# A nanobody against a YCII-related domain-containing protein

The binder covers a surface of helices, loops and a neighboring strand, where acidic side chains lie among hydrophobic ones. The target is a YCII-related domain-containing protein from Alphaproteobacteria.

Target sequence: MLFVIYGIDKPDSPIRNRLIDQHRAHMDAGPIPVVASGPLMDDQGEQMVGSIIIVDCENRRTVDQVMVDEPFNVAGLYESLTINRWHQRVGKTWGASRKRVSVKLA

Starting nanobody: EVQLVESGGGLVQPGGSLRLSCTTSTSIFRRSAFGWYRQAPGKQRELVASISRRGTTYYADSMKGRFTISRDNARNTVFLEMNNLTTEDTAVYYCNAFLADESGRFRRYWGQGTQVTVSS

Structure prediction before any mutation:
């Protein structure tokens, strides 16, 4: 099961640059596999304006608990943060919990 | 339903100290990260300090080590210790909880605020 974590930064916040290492350590050490992630950029590709993180987890509560303690979130970086279940229809199949194991084992 | 109750505000002279408290139910408290925000007259609300469920803290640069956020899980209380106060610290201080609501969506919840006034 995939969840999309979508965050929009408050304007002109220094928090992302200051806490990026703590953010990465938190997501890497956590119980949810991150299958894709990166900053949202402005159209010029110069400023980071948010986050998109795709995780493979069977339990929404686990995703919620990881994100409540997430360093950007705790420090108040985000103007908004949402988590929705995502059903991938197009592209390469992600996630260790999916039944399409052949892509993972190849 | 999330309800946050702040207390501990008041009038204090420059150089003085105050301790703000914020309480909520056990179930809400255990699920939440917390922050203290403030809003001075004519200014936008700004983060002062925040604390994760695990006790990791963040402080806004303008606090310069004068403020300490902490949480007491046994009492379901978050504290803001404010030391060496100046007139620039005069504001309404708001407790903020961040958690998933009953629908599983992330929300910020605010207390009613407590006035801190620093005046000689």
């Amino acid at each position: 099961m995939l969840f999309v974590i979508y965050g929009i930064d408050k304007p002109d916040s220094p928090i992302r640059n200051r806490l990026i290492d703590q953010h990465r350590a938190h997501m890497d050490a956590g119980p949810i596999p991150v299958v894709a992630s990166g900053p949202l950029m402005d159209d010029q590709g110069e400023q980071m304006v948010g986050s998109i993180i795709i995780v493979d987890c069977e339990n929404r509560r686990t995703v919620d608990q990881v994100m409540v303690d997430e360093p950007f979130n705790v420090a108040g970086l985000y103007e908004s943060l949402t988590i929705n279940r995502w059903h991938q229809r197009v592209g390469k199949t992600w996630g260790a919990s999916r039944k399409r194991v052949s892509v993972k084992l190849a | 339903e999330v309800q946050l109750v702040e207390s501990g505000g008041g009038l204090v002279q420059p150089g003085g100290s105050l301790r703000l408290s914020c309480t909520t139910s056990t179930s809400i408290f255990r699920r939440s990260a917390f922050g203290w925000y403030r809003q001075a007259p004519g200014k936008q609300r700004e983060l002062v300090a925040s604390i994760s469920r695990r006790g990791t803290t963040y402080y806004a640069d303008s606090m310069k080590g004068r403020f300490t956020i902490s949480r007491d899980n046994a009492r379901n209380t978050v504290f803001l210790e404010m030391n060496n106060l100046t007139t620039e610290d005069t504001a309404v201080y708001y407790c903020n909880a961040f958690l998933a609501d009953e629908s599983g969506r992330f929300r910020r919840y605010w207390g009613q605020g407590t006035q801190v006034t620093v005046s000689s």

Every structure and binding effect described here is computed, not measured. Numbering is sequential along each chain, and residues belong to the binder unless assigned to the target. Each mutant is compared with the working design, the best so far.

## CDR2 and CDR3 on the helical face

What does R53H/R105S/F106M do? R53 forms a salt bridge with target D69, R105 has no steady contact, and F106 rests on target D64, M67, V68, L81 and I83. The mutant comes out far behind in the prediction, with no reliable pose. Losing the salt bridge or the aromatic packing could be responsible.

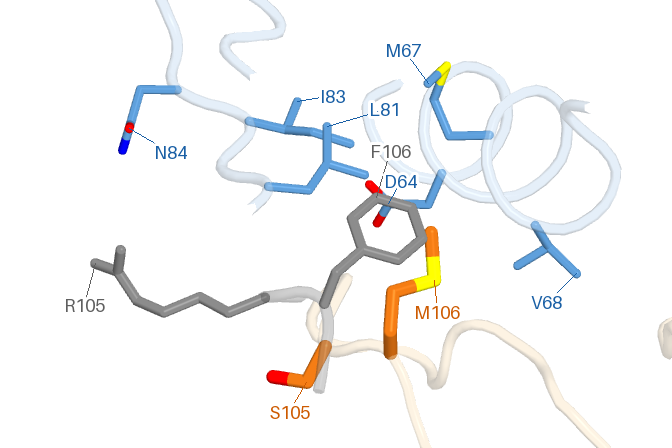
F106M and R105S near target M67, L81 and I83, with old side chains gray, new ones orange and target residues blue. These views use one predicted model apiece and draw its polar contacts as dashes; the text counts only contacts that most of the models share.

How does S32I/I51L/R53F fare? S32 has no steady partner, I51 grazes target V74, and R53 holds target D69 and the Q65 backbone. The set is computed to be strongly unfavorable, and its placement is uncertain. Removal of R53 is again a suspect, though not isolated.

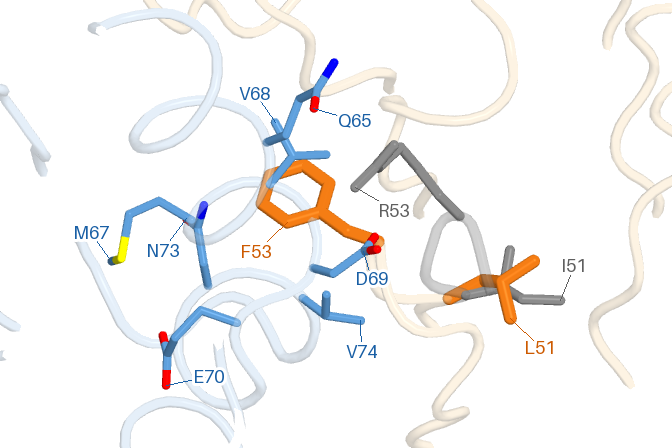
R53F and I51L, laid onto the earlier pose, near target Q65, D69 and V74.

What about F98V/A100N/R108T in CDR3? F98 and A100 lie against target N73 and D64, respectively, while R108 hydrogen-bonds to the target N73 backbone. The prediction puts this mutant far behind. No dependable pose emerges, perhaps because several supports change together.

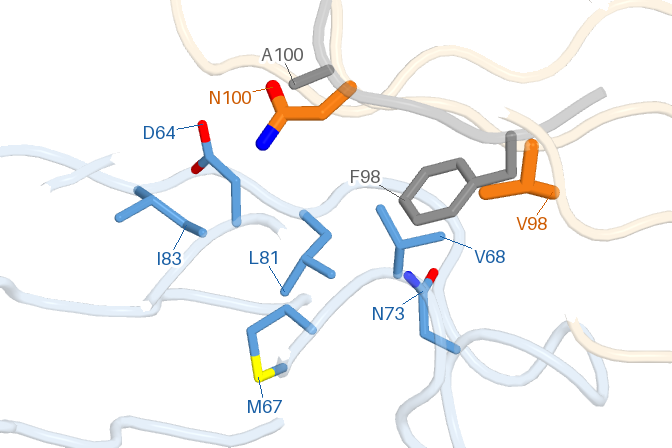
F98V and A100N near target D64, V68 and N73.

Can the interface take Y58E/G104E? Y58 covers target L19 and A75, and G104 skims target R60 and D64. The pair is computed to be very unfavorable, leaving the pose unresolved. Carboxylates plausibly suit neither a hydrophobic patch nor an acidic neighbor.

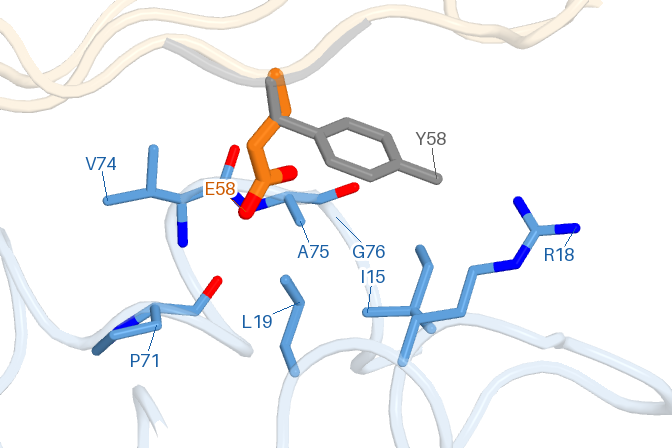
Y58E, laid onto the earlier pose, near target R18, L19 and A75.

## CDR1 and the neighboring loops

What follows from R31E/A100L/R108S? R31 brushes target V68, A100 meets target D64, and R108 bonds to the target N73 backbone. This mutant comes out behind in the prediction. Without a trustworthy pose, the cost cannot be traced to any one replacement.

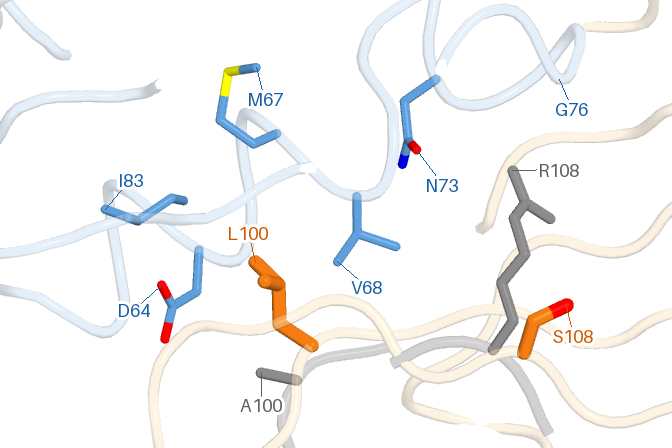
A100L and R108S near target D64, V68 and N73.

Where does R31I/F34M/S52T land? R31 lightly contacts target V68, F34 has no steady partner, and S52 sits against target D69 and V74. It lands far behind in the prediction, with no settled placement. Threonine's extra methyl might crowd the interface, or M34 might disturb the nanobody's own packing.

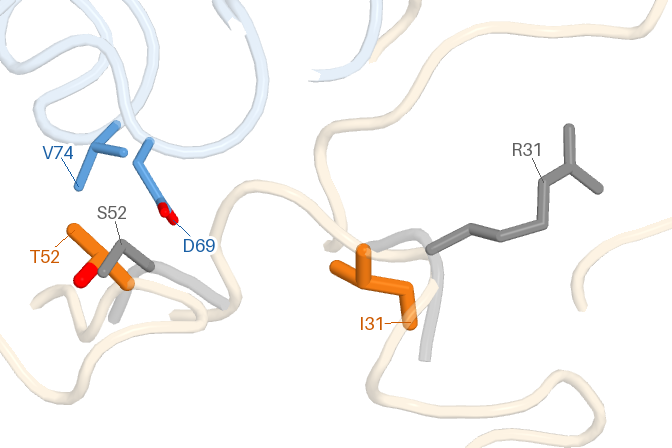
S52T and R31I, with target D69 and V74.

What does A33W do alone? A33 only just reaches target V68 and V74. The replacement is computed to be strongly unfavorable. The pose becomes uncertain, probably because an indole needs much more room than a methyl group.

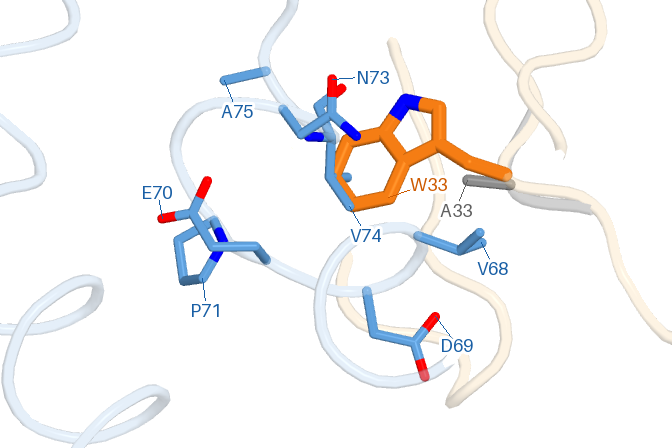
A33W, laid onto the earlier pose, near target V68, N73 and V74.

And R108L alone? R108 donates a hydrogen bond to the target N73 backbone. The mutant falls far behind in the prediction and has no reliable pose. Leucine's side chain cannot donate that bond, suggesting a need for a long polar residue here.

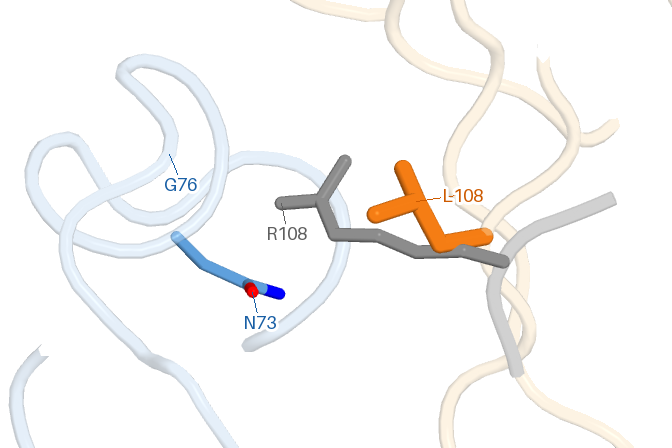
R108L near target N73 and G76.

How does R31Y compare? R31 makes only glancing contact with target V68. The prediction is about level, so the starting sequence remains the working design. Y31 lies against target R61 and hydrogen-bonds to it, apparently without net benefit.

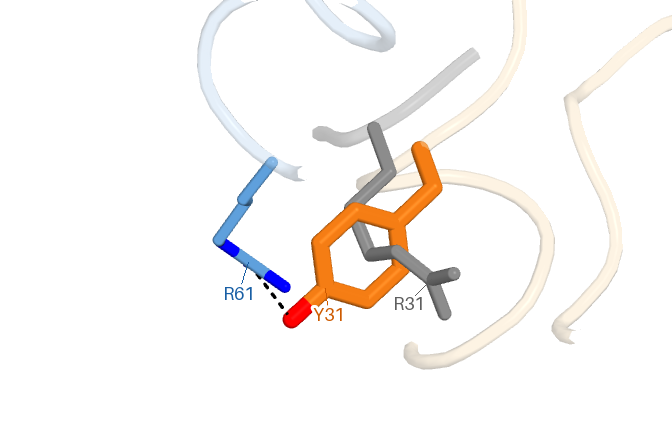
R31Y beside target R61.

## Around target V74 and D64

What happens with S50G/Y58N? S50 touches target V74 and hydrogen-bonds to its backbone, while Y58 covers target L19 and A75. The pair is computed to be unfavorable, with no clear pose. Giving up the serine hydroxyl, the aromatic ring or both is the likely cost.

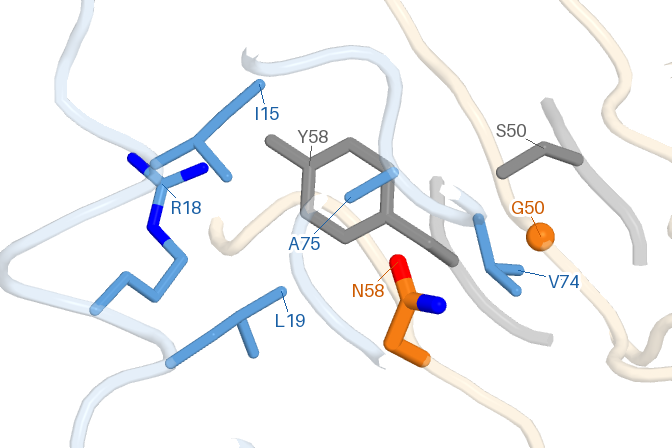
Y58N and S50G near target L19, V74 and A75.

What comes of A100P? A100 rests on target D64. The mutant comes out far ahead in the prediction and becomes the working design. P100 keeps that contact, the S103 backbone gains a hydrogen bond to target N84, and F106 reaches target N73, although R108 loses its bond there. Proline restricts the backbone and may hold CDR3 in a shape that fits this surface.

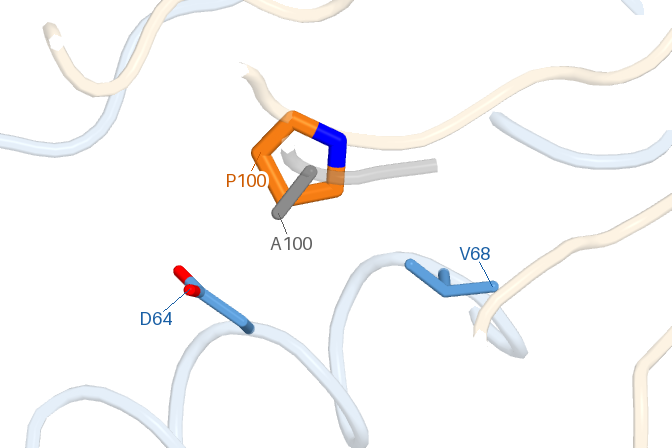
A100P near target D64 and V68.

What is the effect of R31Y/R54G/F106Y? R31 grazes target V68, and R54 bonds to target H26 and D69. F106 contacts target M67, V68, N73, L81 and I83, pairing backbones with L81. The combination is computed to be favorable and is carried forward.

Y106 hydrogen-bonds to target D64 while retaining the strand contacts at target L81 and I83. Y31 bonds to target R61, and G54 scarcely reaches target D69. Elsewhere, F98 gains target L81 and R108 bonds to the target Y78 backbone. The new hydroxyl at 106 is a plausible contributor, but no mutant isolates it.

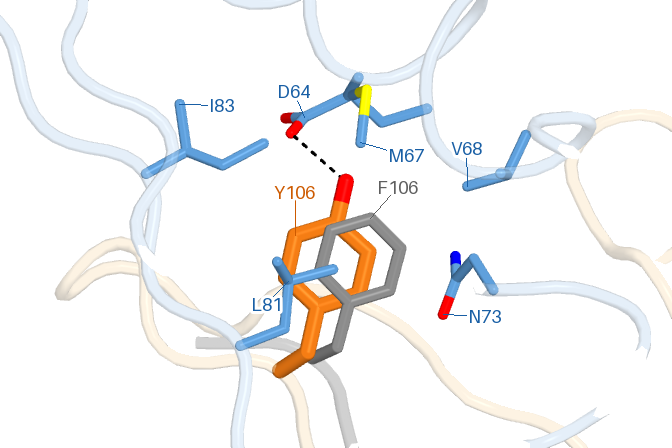
F106Y near target D64, L81 and I83.

How is S50N/I51R/S52I received? S50 bonds to the target V74 backbone, I51 brushes that residue, and S52 lies against target D69 and V74. In the prediction it comes out far behind, with no dependable pose. Larger side chains may keep CDR2 from approaching closely.

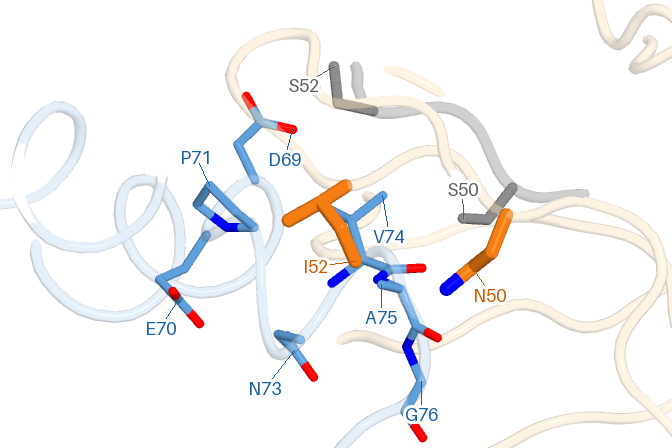
S52I and S50N, laid onto the earlier pose, near target D69, V74 and A75.

Does Y31I/G54K make a difference? Y31 hydrogen-bonds to target R61, and G54 skims target D69. The pair comes out ahead in the prediction and joins the working design. I31 and K54 only graze target V68 and D69, respectively, so the contacts do not explain the gain. Restoring positive charge near an acidic patch may help.

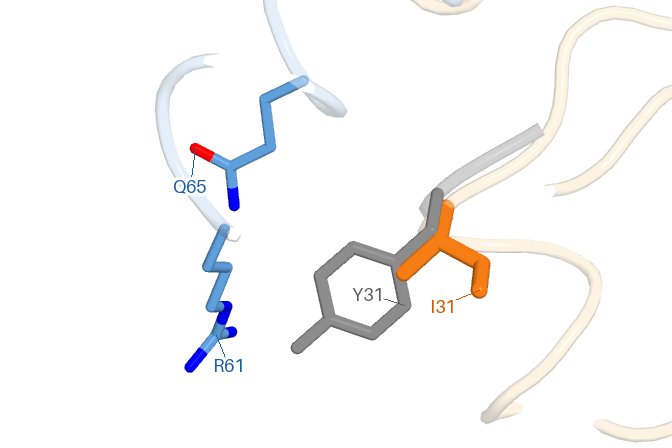
Y31I near target R61 and Q65.

## CDR2, CDR3 and the target strand

What does S50T/I51L/Y106K bring? S50 bonds to target V74, which I51 grazes, and Y106 links target D64 with L81 and I83. The set is computed to be very unfavorable, and placement is uncertain. Crowding in CDR2 or loss of the ring against the strand could account for it.

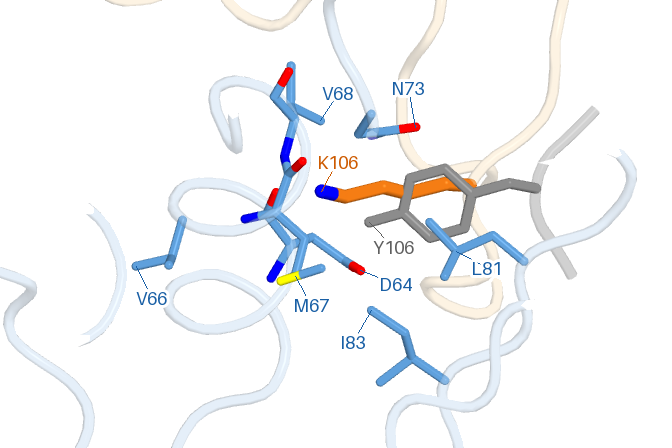
Y106K, laid onto the earlier pose, near target D64, L81 and I83.

Where does K54E/P100Y/G104R stand? K54 brushes target D69, P100 meets target D64, and G104 pairs backbones with target I83. It stands far behind in the prediction, without a reliable pose. E54 may repel target D69, and replacing both proline and glycine may reshape CDR3.

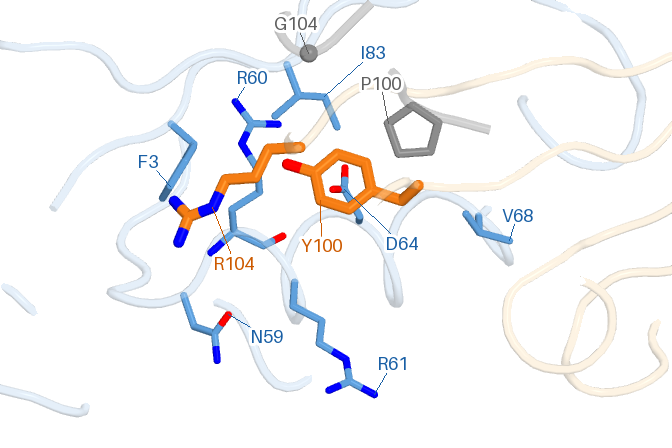
G104R and P100Y, laid onto the earlier pose, near target R60, D64 and I83.

What about I51Y? I51 has only marginal contact with target V74. The replacement is computed to be strongly unfavorable. Y51 finds no steady partner, S52 loses its packing against target D69 and V74, and R53 loses its bond to the target Q65 backbone. New hydrogen bonds appear, from Y37 to target K10 and from S52 to target D69. The bulky ring seems to act indirectly, by disturbing CDR2.

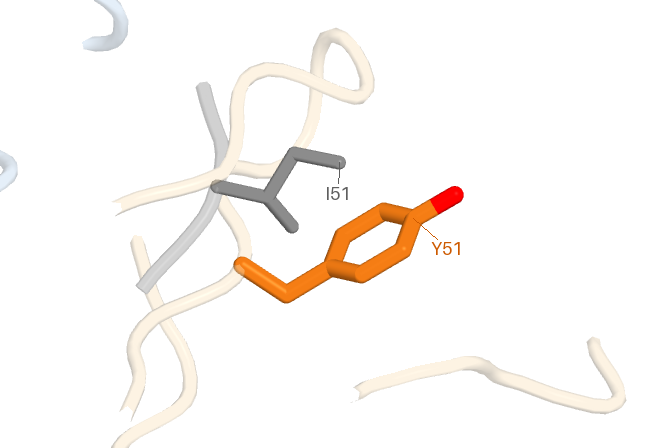
I51Y, with no target residue close enough to be drawn.

How does Y58L/S103R/Y106Q turn out? Y58 bonds to target R18 and covers target L19 and A75, the S103 backbone bonds to target N84, and Y106 spans target D64, L81 and I83. The prediction leaves it far behind.

L58 keeps the packing without the bond, and R103 has no steady contact. Q106 remains well connected, even bonding to target N73, but D61 loses its salt bridge to target R18 and F98 leaves target L81. These scattered losses probably outweigh what glutamine adds.

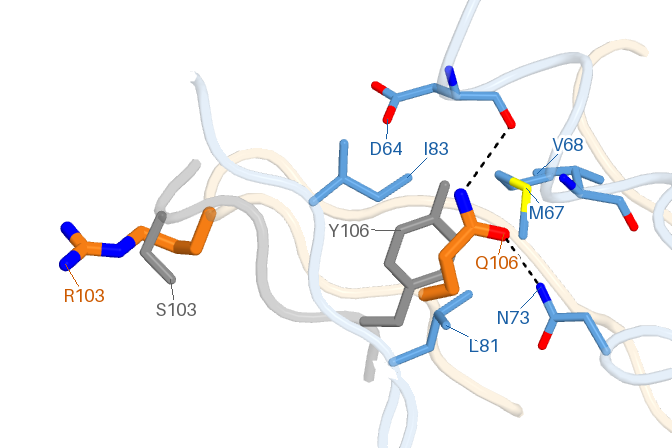
Y106Q and S103R near target D64, N73, L81 and I83.

What does P100L change? P100 sits against target D64. The mutant is computed to be highly unfavorable. L100 touches target D64 and V68, but the pose shifts and S50 lets go of target V74. Since alanine, proline and leucine all contact target D64, proline's advantage probably lies in loop shape.

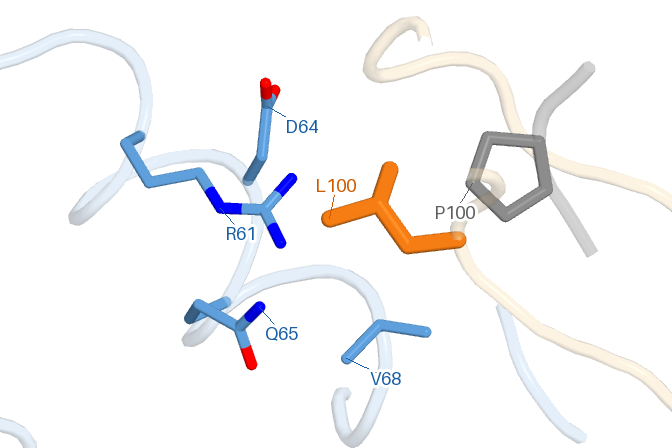
P100L near target D64 and V68, with the old binder laid onto the new pose.

## The whole interface

The best design carries R31I/R54K/A100P/F106Y. It comes out far ahead of the start in the prediction, with a confidently modelled interface.

Final nanobody: EVQLVESGGGLVQPGGSLRLSCTTSTSIFRISAFGWYRQAPGKQRELVASISRKGTTYYADSMKGRFTISRDNARNTVFLEMNNLTTEDTAVYYCNAFLPDESGRYRRYWGQGTQVTVSS

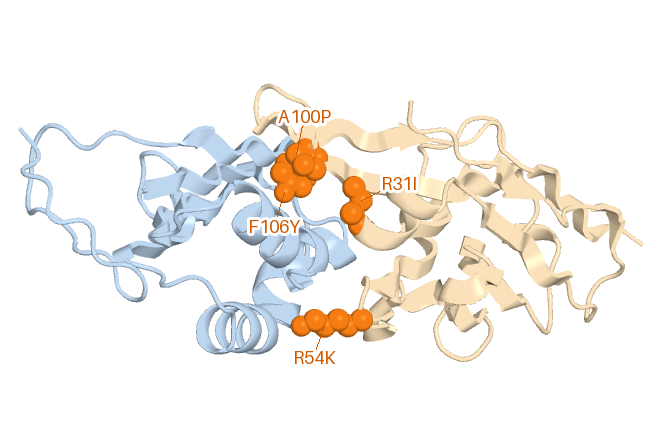
The final complex, with the target pale blue, the binder pale orange and side chains that differ from the start as orange spheres.

The predictions favor a close-fitting CDR2, with small serines at 50 and 52 against target V74, isoleucine at 51, and arginine at 53 paired with target D69. Nearby, Y58 covers target L19 and A75, while framework residues L47 and D61 meet target A75 and R18, respectively.

In CDR3 they favor proline at 100, aromatic rings at 98 and 106, and arginine at 108. The backbones of S103, G104 and Y106 hydrogen-bond to the target strand at N84, I83 and L81. Single replacements support the preferences at 33, 51, 100 and 108, whereas the others rest on combined changes or modelled contacts.

Positions 31 and 54 accept some variety. The predictions argue against bulky rings at 33 or 51, leucine at 100 or 108 and, less certainly, added negative charge near target D64 and D69.